# Changes at the interface of a minibinder against a VOC domain-containing protein

The starting design was a 63-residue minibinder with three helices, set against a VOC domain-containing protein whose sequence here may cover only one domain. Nothing was tested in the laboratory: all structures and effects on binding were computed.

Target sequence: MLTVLPIRYVADIEASRSFYTGLGLIFRSEESVPVWAHLAAGAGAVGLHDASVSKGRPAGTVELGFSTDEKLEDVAARLTAAGYAHELVEEDFGRSIRVTDPDGVVVQIQEIDTDTMRRAQSLL

Starting binder: SISERDFRGLSTSELVSRMEAILALPSLTAEDEARFRALAGVHRKRGSFFNGDPEEILARKRQ

Predicted structure:
């Protein structure tokens, strides 16, 4: 199942986390790392990404995105059968499928591996 | 010779596991350090979450 995961690229994660939790979103520390805060919003979530470490996404950027509990190979097969061009990519946070919508916007379907993200950051 | 090409096909979880294993050794050979640099290089090219300088990490390990 795909779940919406809009991403806000922000200048100050702690300030933005305080703002959105004040709106009623729920911070999930177990799904977060210092550069990424996961905020539950009903069945979906908002991700706050530190803009200073992102590539080409300054603070203020909003991207539509999705997370999934499906195997990404199964998602890719479904997209191929439906005629959607896509790319399965190893990311530093896990894996993603990248799909370009009719307006040329790249959206991601993400398999996020928080444990690997934490372990990578611990090497610092 | 050890290059990033040798590790490009690994999952990110496997890249991190191999880097952890190298840093867990009591001391590092030149080959161990070369392997760490190659693994870190592949990981850093995938994104922004691993933002450490492999030379600073290796320098701390030597101390």
């Amino acid at each position: 199942m795909l779940t919406v995961l809009p991403i806000r690229y922000v200048a100050d994660i702690e300030a933005s986390r305080s703002f959105y939790t004040g709106l009623g979103l729920i911070f999930r520390s177990e799904e977060s790392v210092p550069v990424w805060a996961h905020l539950a919003a009903g069945a979906g979530a908002v991700g706050l990404h530190d803009a200073s470490v992102s590539k080409g996404r300054p603070a203020g950027t909003v991207e539509l995105g999705f997370s999934t509990d499906e195997k990404l190979e199964d998602v890719a097969a479904r997209l191929t059968a439906a005629g959607y061009a896509h790319e399965l990519v190893e990311e530093d946070f896990g894996r993603s499928i990248r799909v370009t919508d009719p307006d040329g916007v790249v959206v991601q379907i993400q398999e996020i591996d928080t444990d690997t993200m934490r372990r990578a950051q611990s090497l610092l | 010779s050890i290059s990033e090409r040798d590790f490009r096909g690994l999952s990110t979880s496997e890249l991190v596991s191999r880097m952890e294993a190298i840093l867990a050794l009591p001391s590092l050979t030149a080959e161990d350090e070369a392997r760490f640099r190659a693994l870190a290089g592949v990981h850093r090219k995938r994104g922004s979450f691993f933002n450490g300088d492999p030379e600073e990490i290796l320098a701390r390990k030597r101390q």

On binder helix 1, T12 hydrogen-bonded to the target's acidic stretch, E90 to D92, while V16, S17, M19 and E20 lay along the target helix bearing R119 and L123. From helix 2, H43 met target D92 and R46 formed a salt bridge with target E90. The following loop set F49 in a largely hydrophobic pocket of target V35, W36, H49, F93 and M117, and F50 against target A120 and L124. On helix 3, R60 hydrogen-bonded to the backbone of target L124.

Each mutant was made from, and compared with, the best design so far, called the reference.

## R46H/I57L

With R46H/I57L swapped in, the design ended up a far weaker binder in the prediction. Binder R46 had lain along target E90, E91 and D92, whereas I57, on helix 3, only grazed target L123. The mutant could not be placed reliably on the target. Loss of the arginine's reach and charge seemed the likelier cause, but the two changes were not separated.

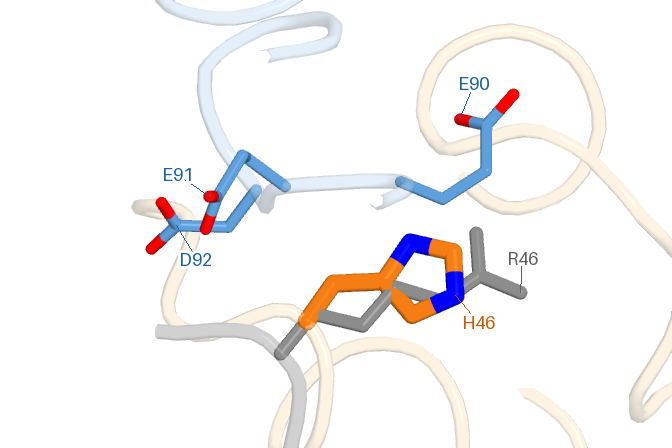
R46H laid onto the reference pose, with the old side chain in gray, the new one in orange and target E90, E91 and D92 in blue. In every panel, a dashed line is a polar contact in that particular model; only those that persist from model to model count as bonds in the text.

## R46Y

For the R46Y mutant, predicted binding deteriorated. Tyrosine replaced a flexible, positive side chain with a neutral ring that could not form the salt bridge to target E90. No dependable pose emerged, so a poor match to the acidic stretch remained an inference.

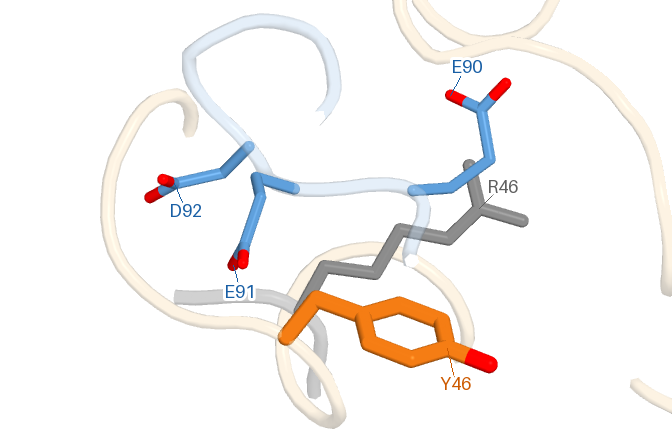
R46Y laid onto the reference pose beside target E90, E91 and D92.

## F49Q

When the binder took on F49Q, the result was a predicted loss of binding. The phenylalanine had occupied the target pocket while its backbone hydrogen-bonded to target D92 and Q121. The mutant's placement was uncertain, but a polar amide was presumably a poor substitute among target V35, W36, F93 and M117.

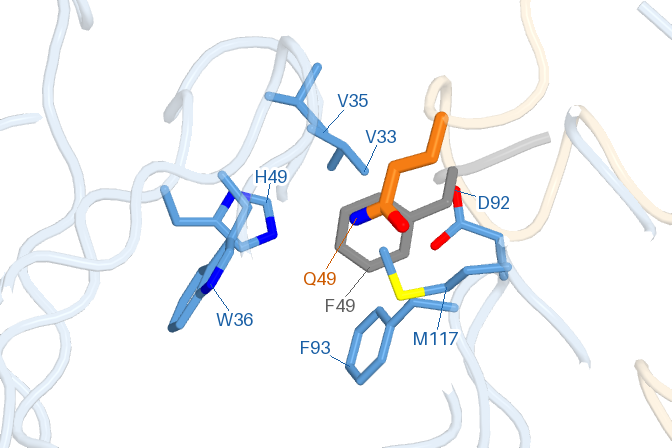
F49Q with target V33, V35, W36, H49, D92, F93 and M117.

## R46F

The computed affinity of R46F, set against the reference, came out far behind. Phenylalanine offered neither charge nor side-chain hydrogen bonds to the target carboxylates that had flanked the arginine. As with tyrosine, no reliable pose was found, suggesting that aromatic bulk did not suit this site on helix 2.

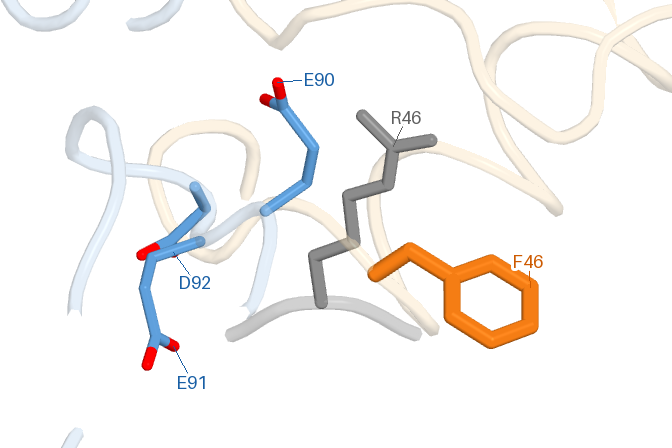
R46F laid onto the reference pose beside target E90, E91 and D92.

## T12S

Binding was modelled for T12S, which helped greatly. On helix 1, serine kept the hydrogen bond to the backbone of target E91 and the contact with D92, but gave up threonine's hydrogen bonds to E90. In the binder loop, S48 gained a backbone hydrogen bond to target H49 and contact with F93, and binder F50 reached target D92. Removing a methyl group may have let the loop seat more closely. This mutant became the reference.

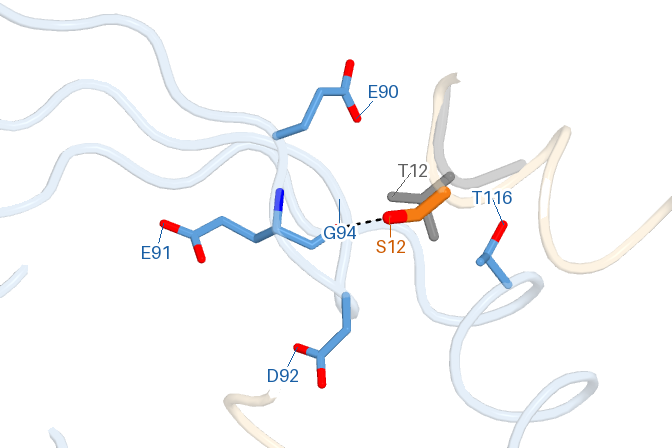
T12S with target E90, E91, D92, G94 and T116.

## I57E

I57E was predicted to be strongly affinity-reducing. The isoleucine on helix 3 had only brushed target L123 and L124, and the mutant had no trustworthy pose. Such light contact did not explain so large a loss, although a charge beside these leucines, or disturbed packing within the binder, could have contributed.

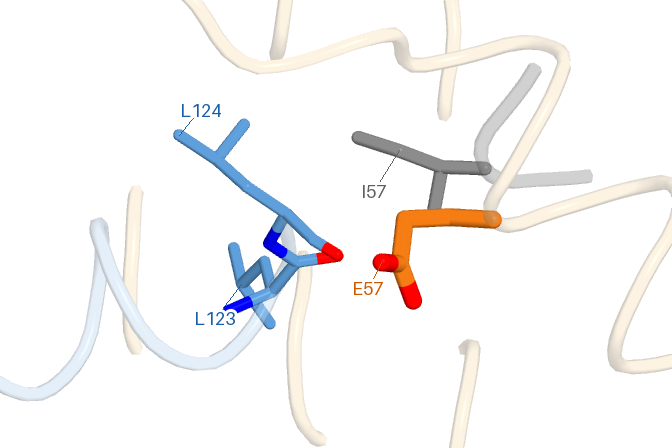
I57E laid onto the reference pose near target L123 and L124.

## F49N

Swapping in F49N left a much weaker predicted binder. In the reference, the ring rested against target V35, H49, D92, F93 and M117, whereas the mutant could not be positioned with confidence. Asparagine, like glutamine before it, probably lacked the nonpolar surface this pocket needed.

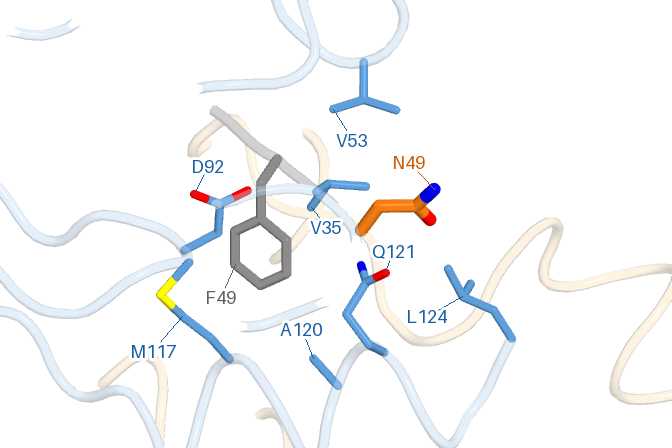
F49N laid onto the reference pose, with target residues including V35, D92 and M117.

## F49Y

For F49Y, binding to the target was expected to deteriorate. Tyrosine preserved the backbone hydrogen bond to target D92 and contact with D92, F93 and M117, but lost V35 and H49. Binder N51 also parted from target V53. An aromatic ring was apparently not enough, and the added hydroxyl may have made it too long or too polar for the pocket.

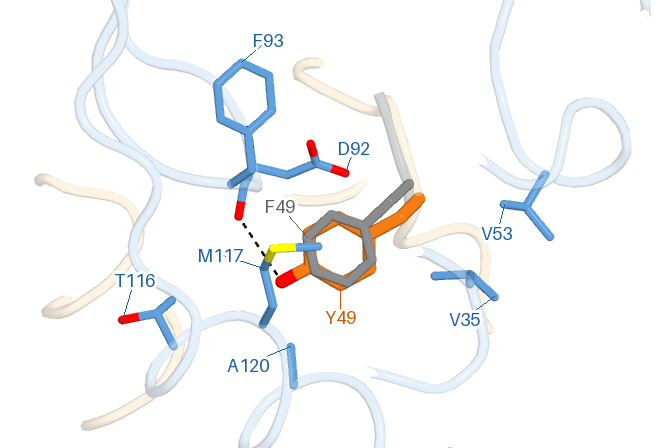
F49Y with target residues including V35, V53, D92, F93 and M117.

## R46K

Taking on R46K cost the binder predicted affinity. In this reference, arginine lay against target E90, E91 and D92 without a salt bridge, and lysine scarcely reached them. Binder V16, E20 and H43 lost their respective packing against target T116, R119 and D92, and new contacts from binder S12, S48 and F49 did not compensate. Because the charge was conserved, arginine's length and flat guanidinium group appeared to matter.

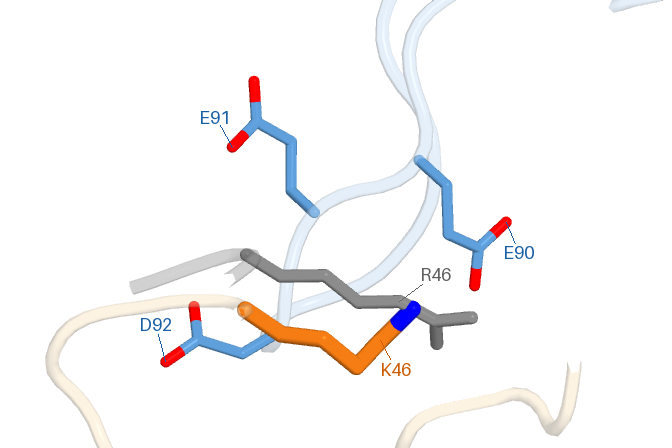
R46K with target E90, E91 and D92.

## H43F/G52L

The predicted affinity of H43F/G52L came out ahead of the reference. On helix 2, F43 kept histidine's contact with target D92 and added A120. In the loop, L52 settled against target L123 and L124, where glycine had hardly reached L124. Binder S48 gained a hydrogen bond to target E91, and binder F50 traded target L124 for V33 and M117. Binder V16 lost target T116, and binder R44 its backbone hydrogen bond to target K55.

Both changes put more nonpolar surface along the target helix and its end, a plausible source of the gain, though neither was tested alone. Both were carried forward with T12S.

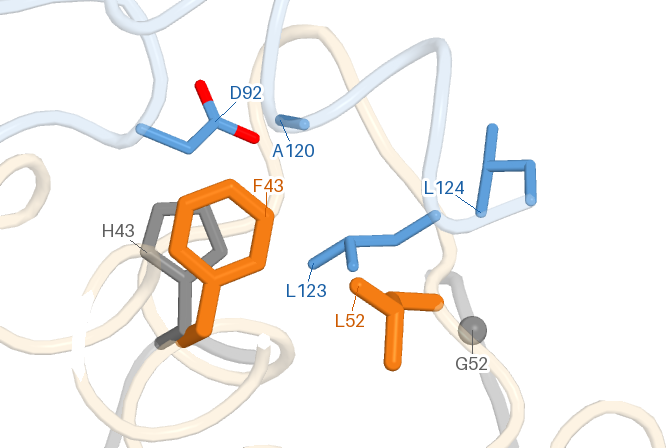
H43F/G52L with target D92, A120, L123 and L124.

## L10G

L10G hurt modelled binding. Leucine and glycine alike, in the loop before helix 1, made only marginal contact with target E90, so the interface contacts did not explain the loss. Glycine may have loosened the binder near S12.

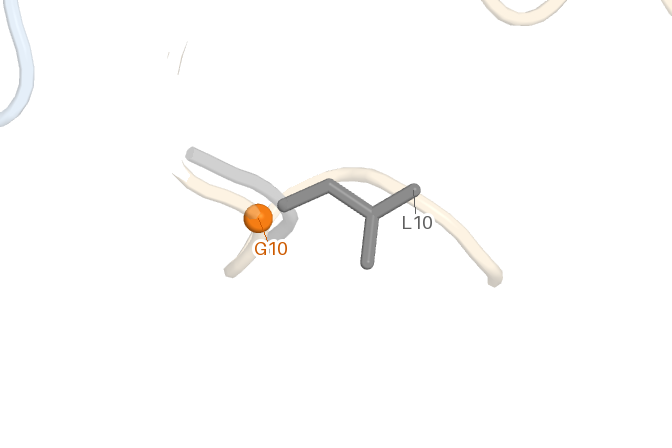
L10G, with no target residue close enough to be drawn.

## S13A

S13A was roughly affinity-neutral in the prediction. On helix 1, serine had hydrogen-bonded to target R119 through both side chain and backbone, while alanine merely skimmed target D113, T116 and R119. Those bonds apparently contributed little, as is common where water competes for polar groups. The reference kept S13.

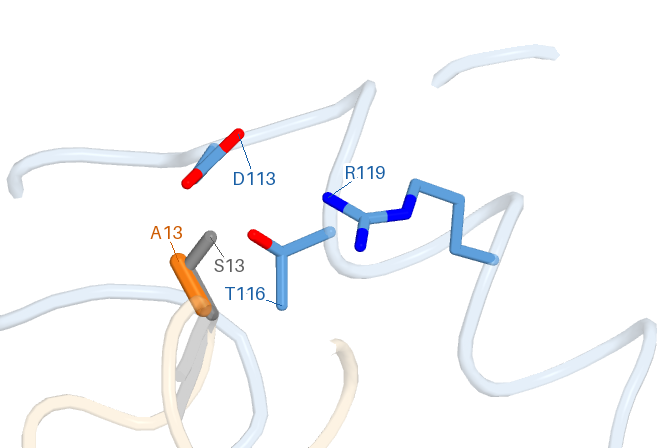
S13A with target D113, T116 and R119.

## F49L

With F49L swapped in, the design ended up a stronger predicted binder. Leucine retained target W36, F93 and M117 and the backbone hydrogen bond to D92, and exchanged V33 for V35 and H49. Binder R46 also regained its salt bridge with target E90. A smaller, branched side chain probably fitted the pocket better while keeping it nonpolar. The change joined the reference.

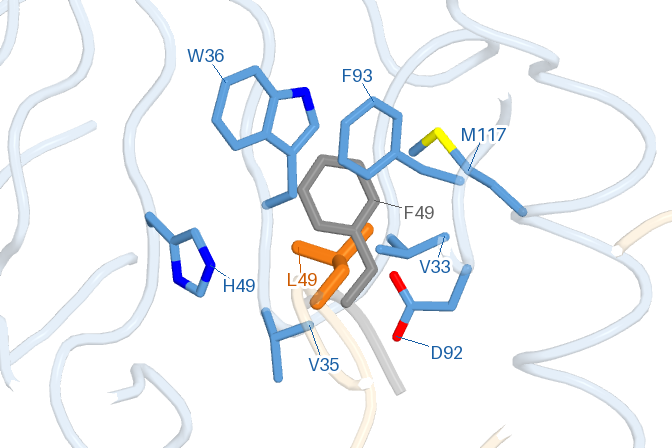
F49L with target V33, V35, W36, H49, D92, F93 and M117.

## F50Y

For the F50Y mutant, computed binding deteriorated sharply. This loop residue kept its contacts with target D92, M117, A120, Q121 and L124, shifted from V33 to V35, and added a hydrogen bond to the M117 backbone. Binder R46 lost contact with target D92. These modest differences did not account for the size of the loss, though removing water from the hydroxyl may have cost more than the new bond returned.

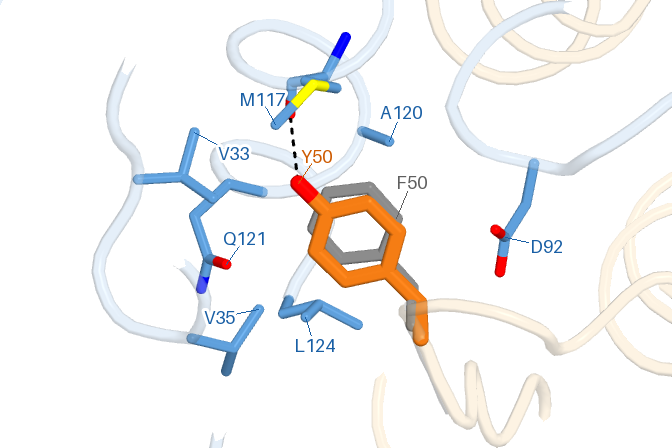
F50Y with target V33, V35, D92, M117, A120, Q121 and L124.

## L49D

Giving the binder L49D resulted in a large predicted loss of binding. Aspartate hydrogen-bonded to target H49, but abandoned leucine's contacts with V35, W36, F93 and M117 and brought a negative charge close to target D92. Binder S48 lost its hydrogen bonds to target H49 and E91, and new ones from binder S13 and S48 did not make up the deficit. An underfilled pocket and charge repulsion probably acted together.

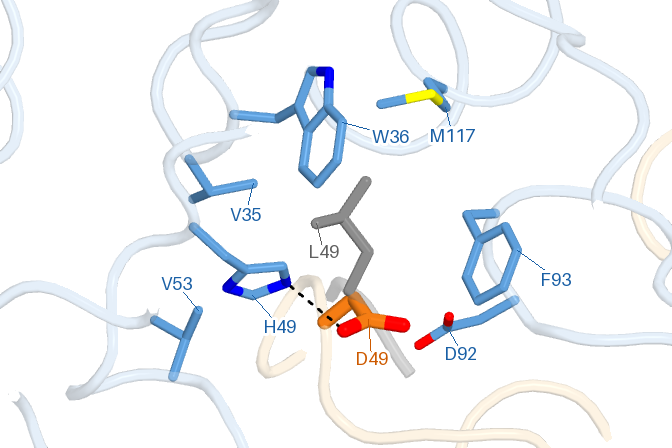
L49D with target V35, W36, H49, V53, D92, F93 and M117.

## E20R

Set against the reference, E20R came out behind in modelled affinity. The glutamate on helix 1 had formed a salt bridge with target R119, and arginine put a like charge there instead. It did lie against target R119 and L123 and hydrogen-bond to S122, while binder R46 lost contact with target D92. The charge reversal likely outweighed the added contacts.

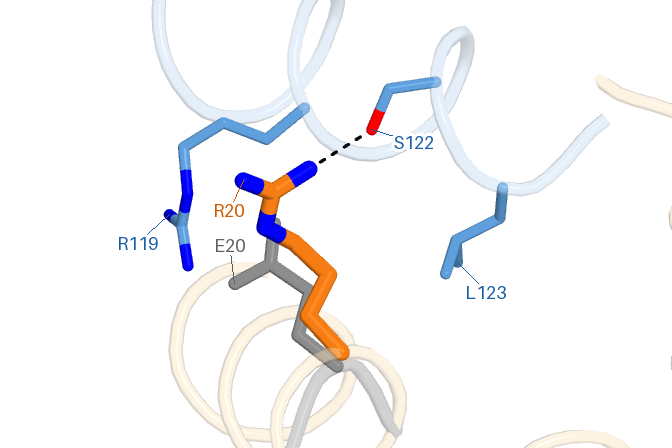
E20R with target R119, S122 and L123.

## L23W

Binding was computed for L23W, which neither helped nor hurt appreciably. Both side chains at this helix 1 position only grazed target L123, so the larger ring added no real interface. The reference kept leucine.

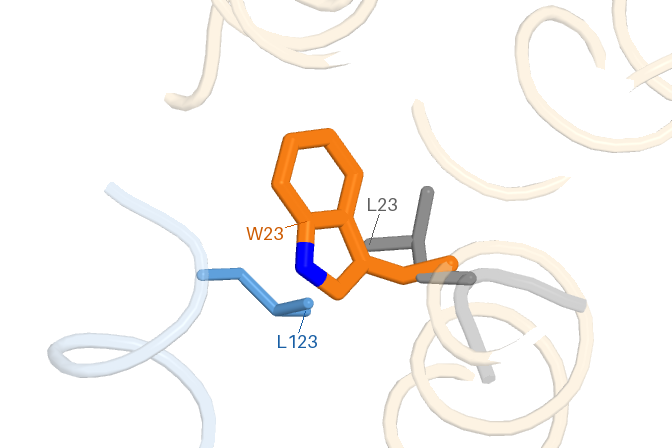
L23W with target L123.

## R46K

R46K, now made in a reference carrying F43, L49 and L52, was predicted to be strongly affinity-reducing. Lysine still touched target E90 and E91 but lost the salt bridge to E90 and the contact with D92. Binder S48 also lost its hydrogen bonds to target H49, E91 and D92. This suggested that arginine helped hold the neighbouring loop in place, which might explain the larger penalty in this background.

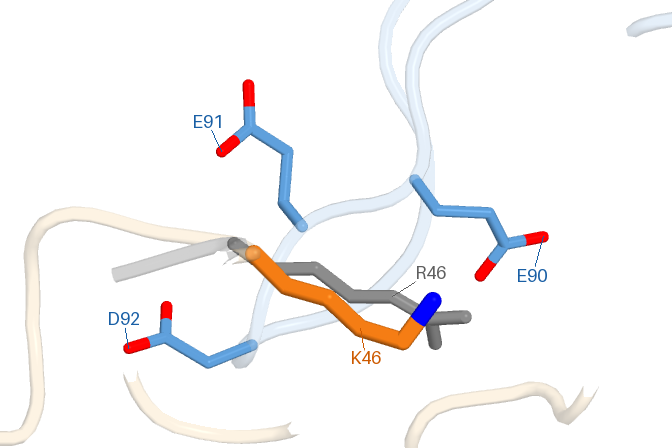
R46K with target E90, E91 and D92.

## S48G

Swapping in S48G gave a weaker binder in the prediction. Serine had hydrogen-bonded to target H49 and D92 through its backbone and to E91 through its hydroxyl, and had rested against F93. Glycine made only glancing contacts, and binder R46 lost target D92. Since even the backbone bonds disappeared, added flexibility may have unsettled the loop. The change was not kept.

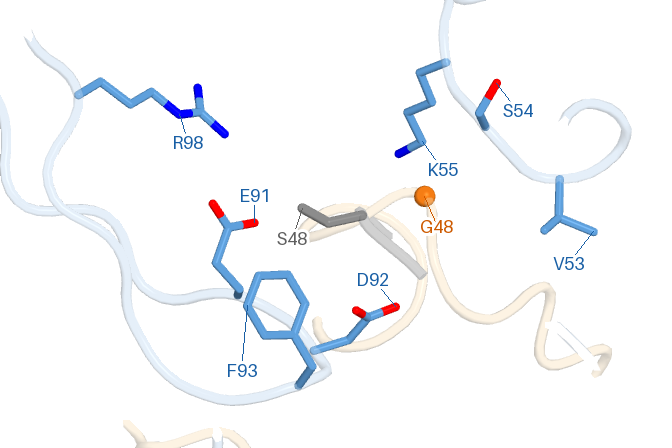
S48G with target V53, S54, K55, E91, D92, F93 and R98.

## The resulting design and what the target wants

The best design was T12S/H43F/F49L/G52L. It was predicted to bind far better than the starting design, and its interface was modelled with confidence.

Final binder: SISERDFRGLSSSELVSRMEAILALPSLTAEDEARFRALAGVFRKRGSLFNLDPEEILARKRQ

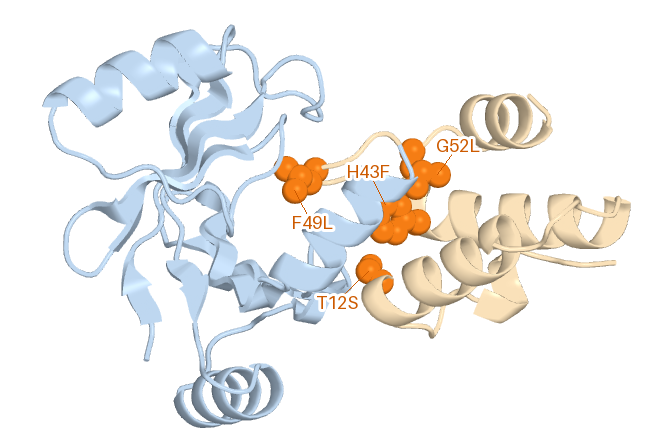
The final complex, with the target in pale blue, the binder in pale orange and the side chains changed by T12S/H43F/F49L/G52L as orange spheres.

The predictions favored an interface centred on binder R46 and the loop after it. Position 46 needed arginine against target E90 to D92; aromatic residues and even lysine fared worse. Position 49 needed a nonpolar side chain for the pocket of target V35, W36, H49, F93 and M117, with leucine ahead of phenylalanine. On either side, serine was preferred to glycine at 48 and phenylalanine to tyrosine at 50, and the backbone of this segment hydrogen-bonded to target D92.

Around that centre, the predictions favored a small serine at binder position 12, glutamate at 20 opposite target R119, and the nonpolar pair F43 and L52 toward target A120, L123 and L124. Binder positions 13 and 23 tolerated the changes tried. The models disfavored polar or charged groups at binder position 49, a hydroxyl on the ring at 50, like charges facing target D92 or R119, glycine at binder positions 10 or 48, and glutamate at 57.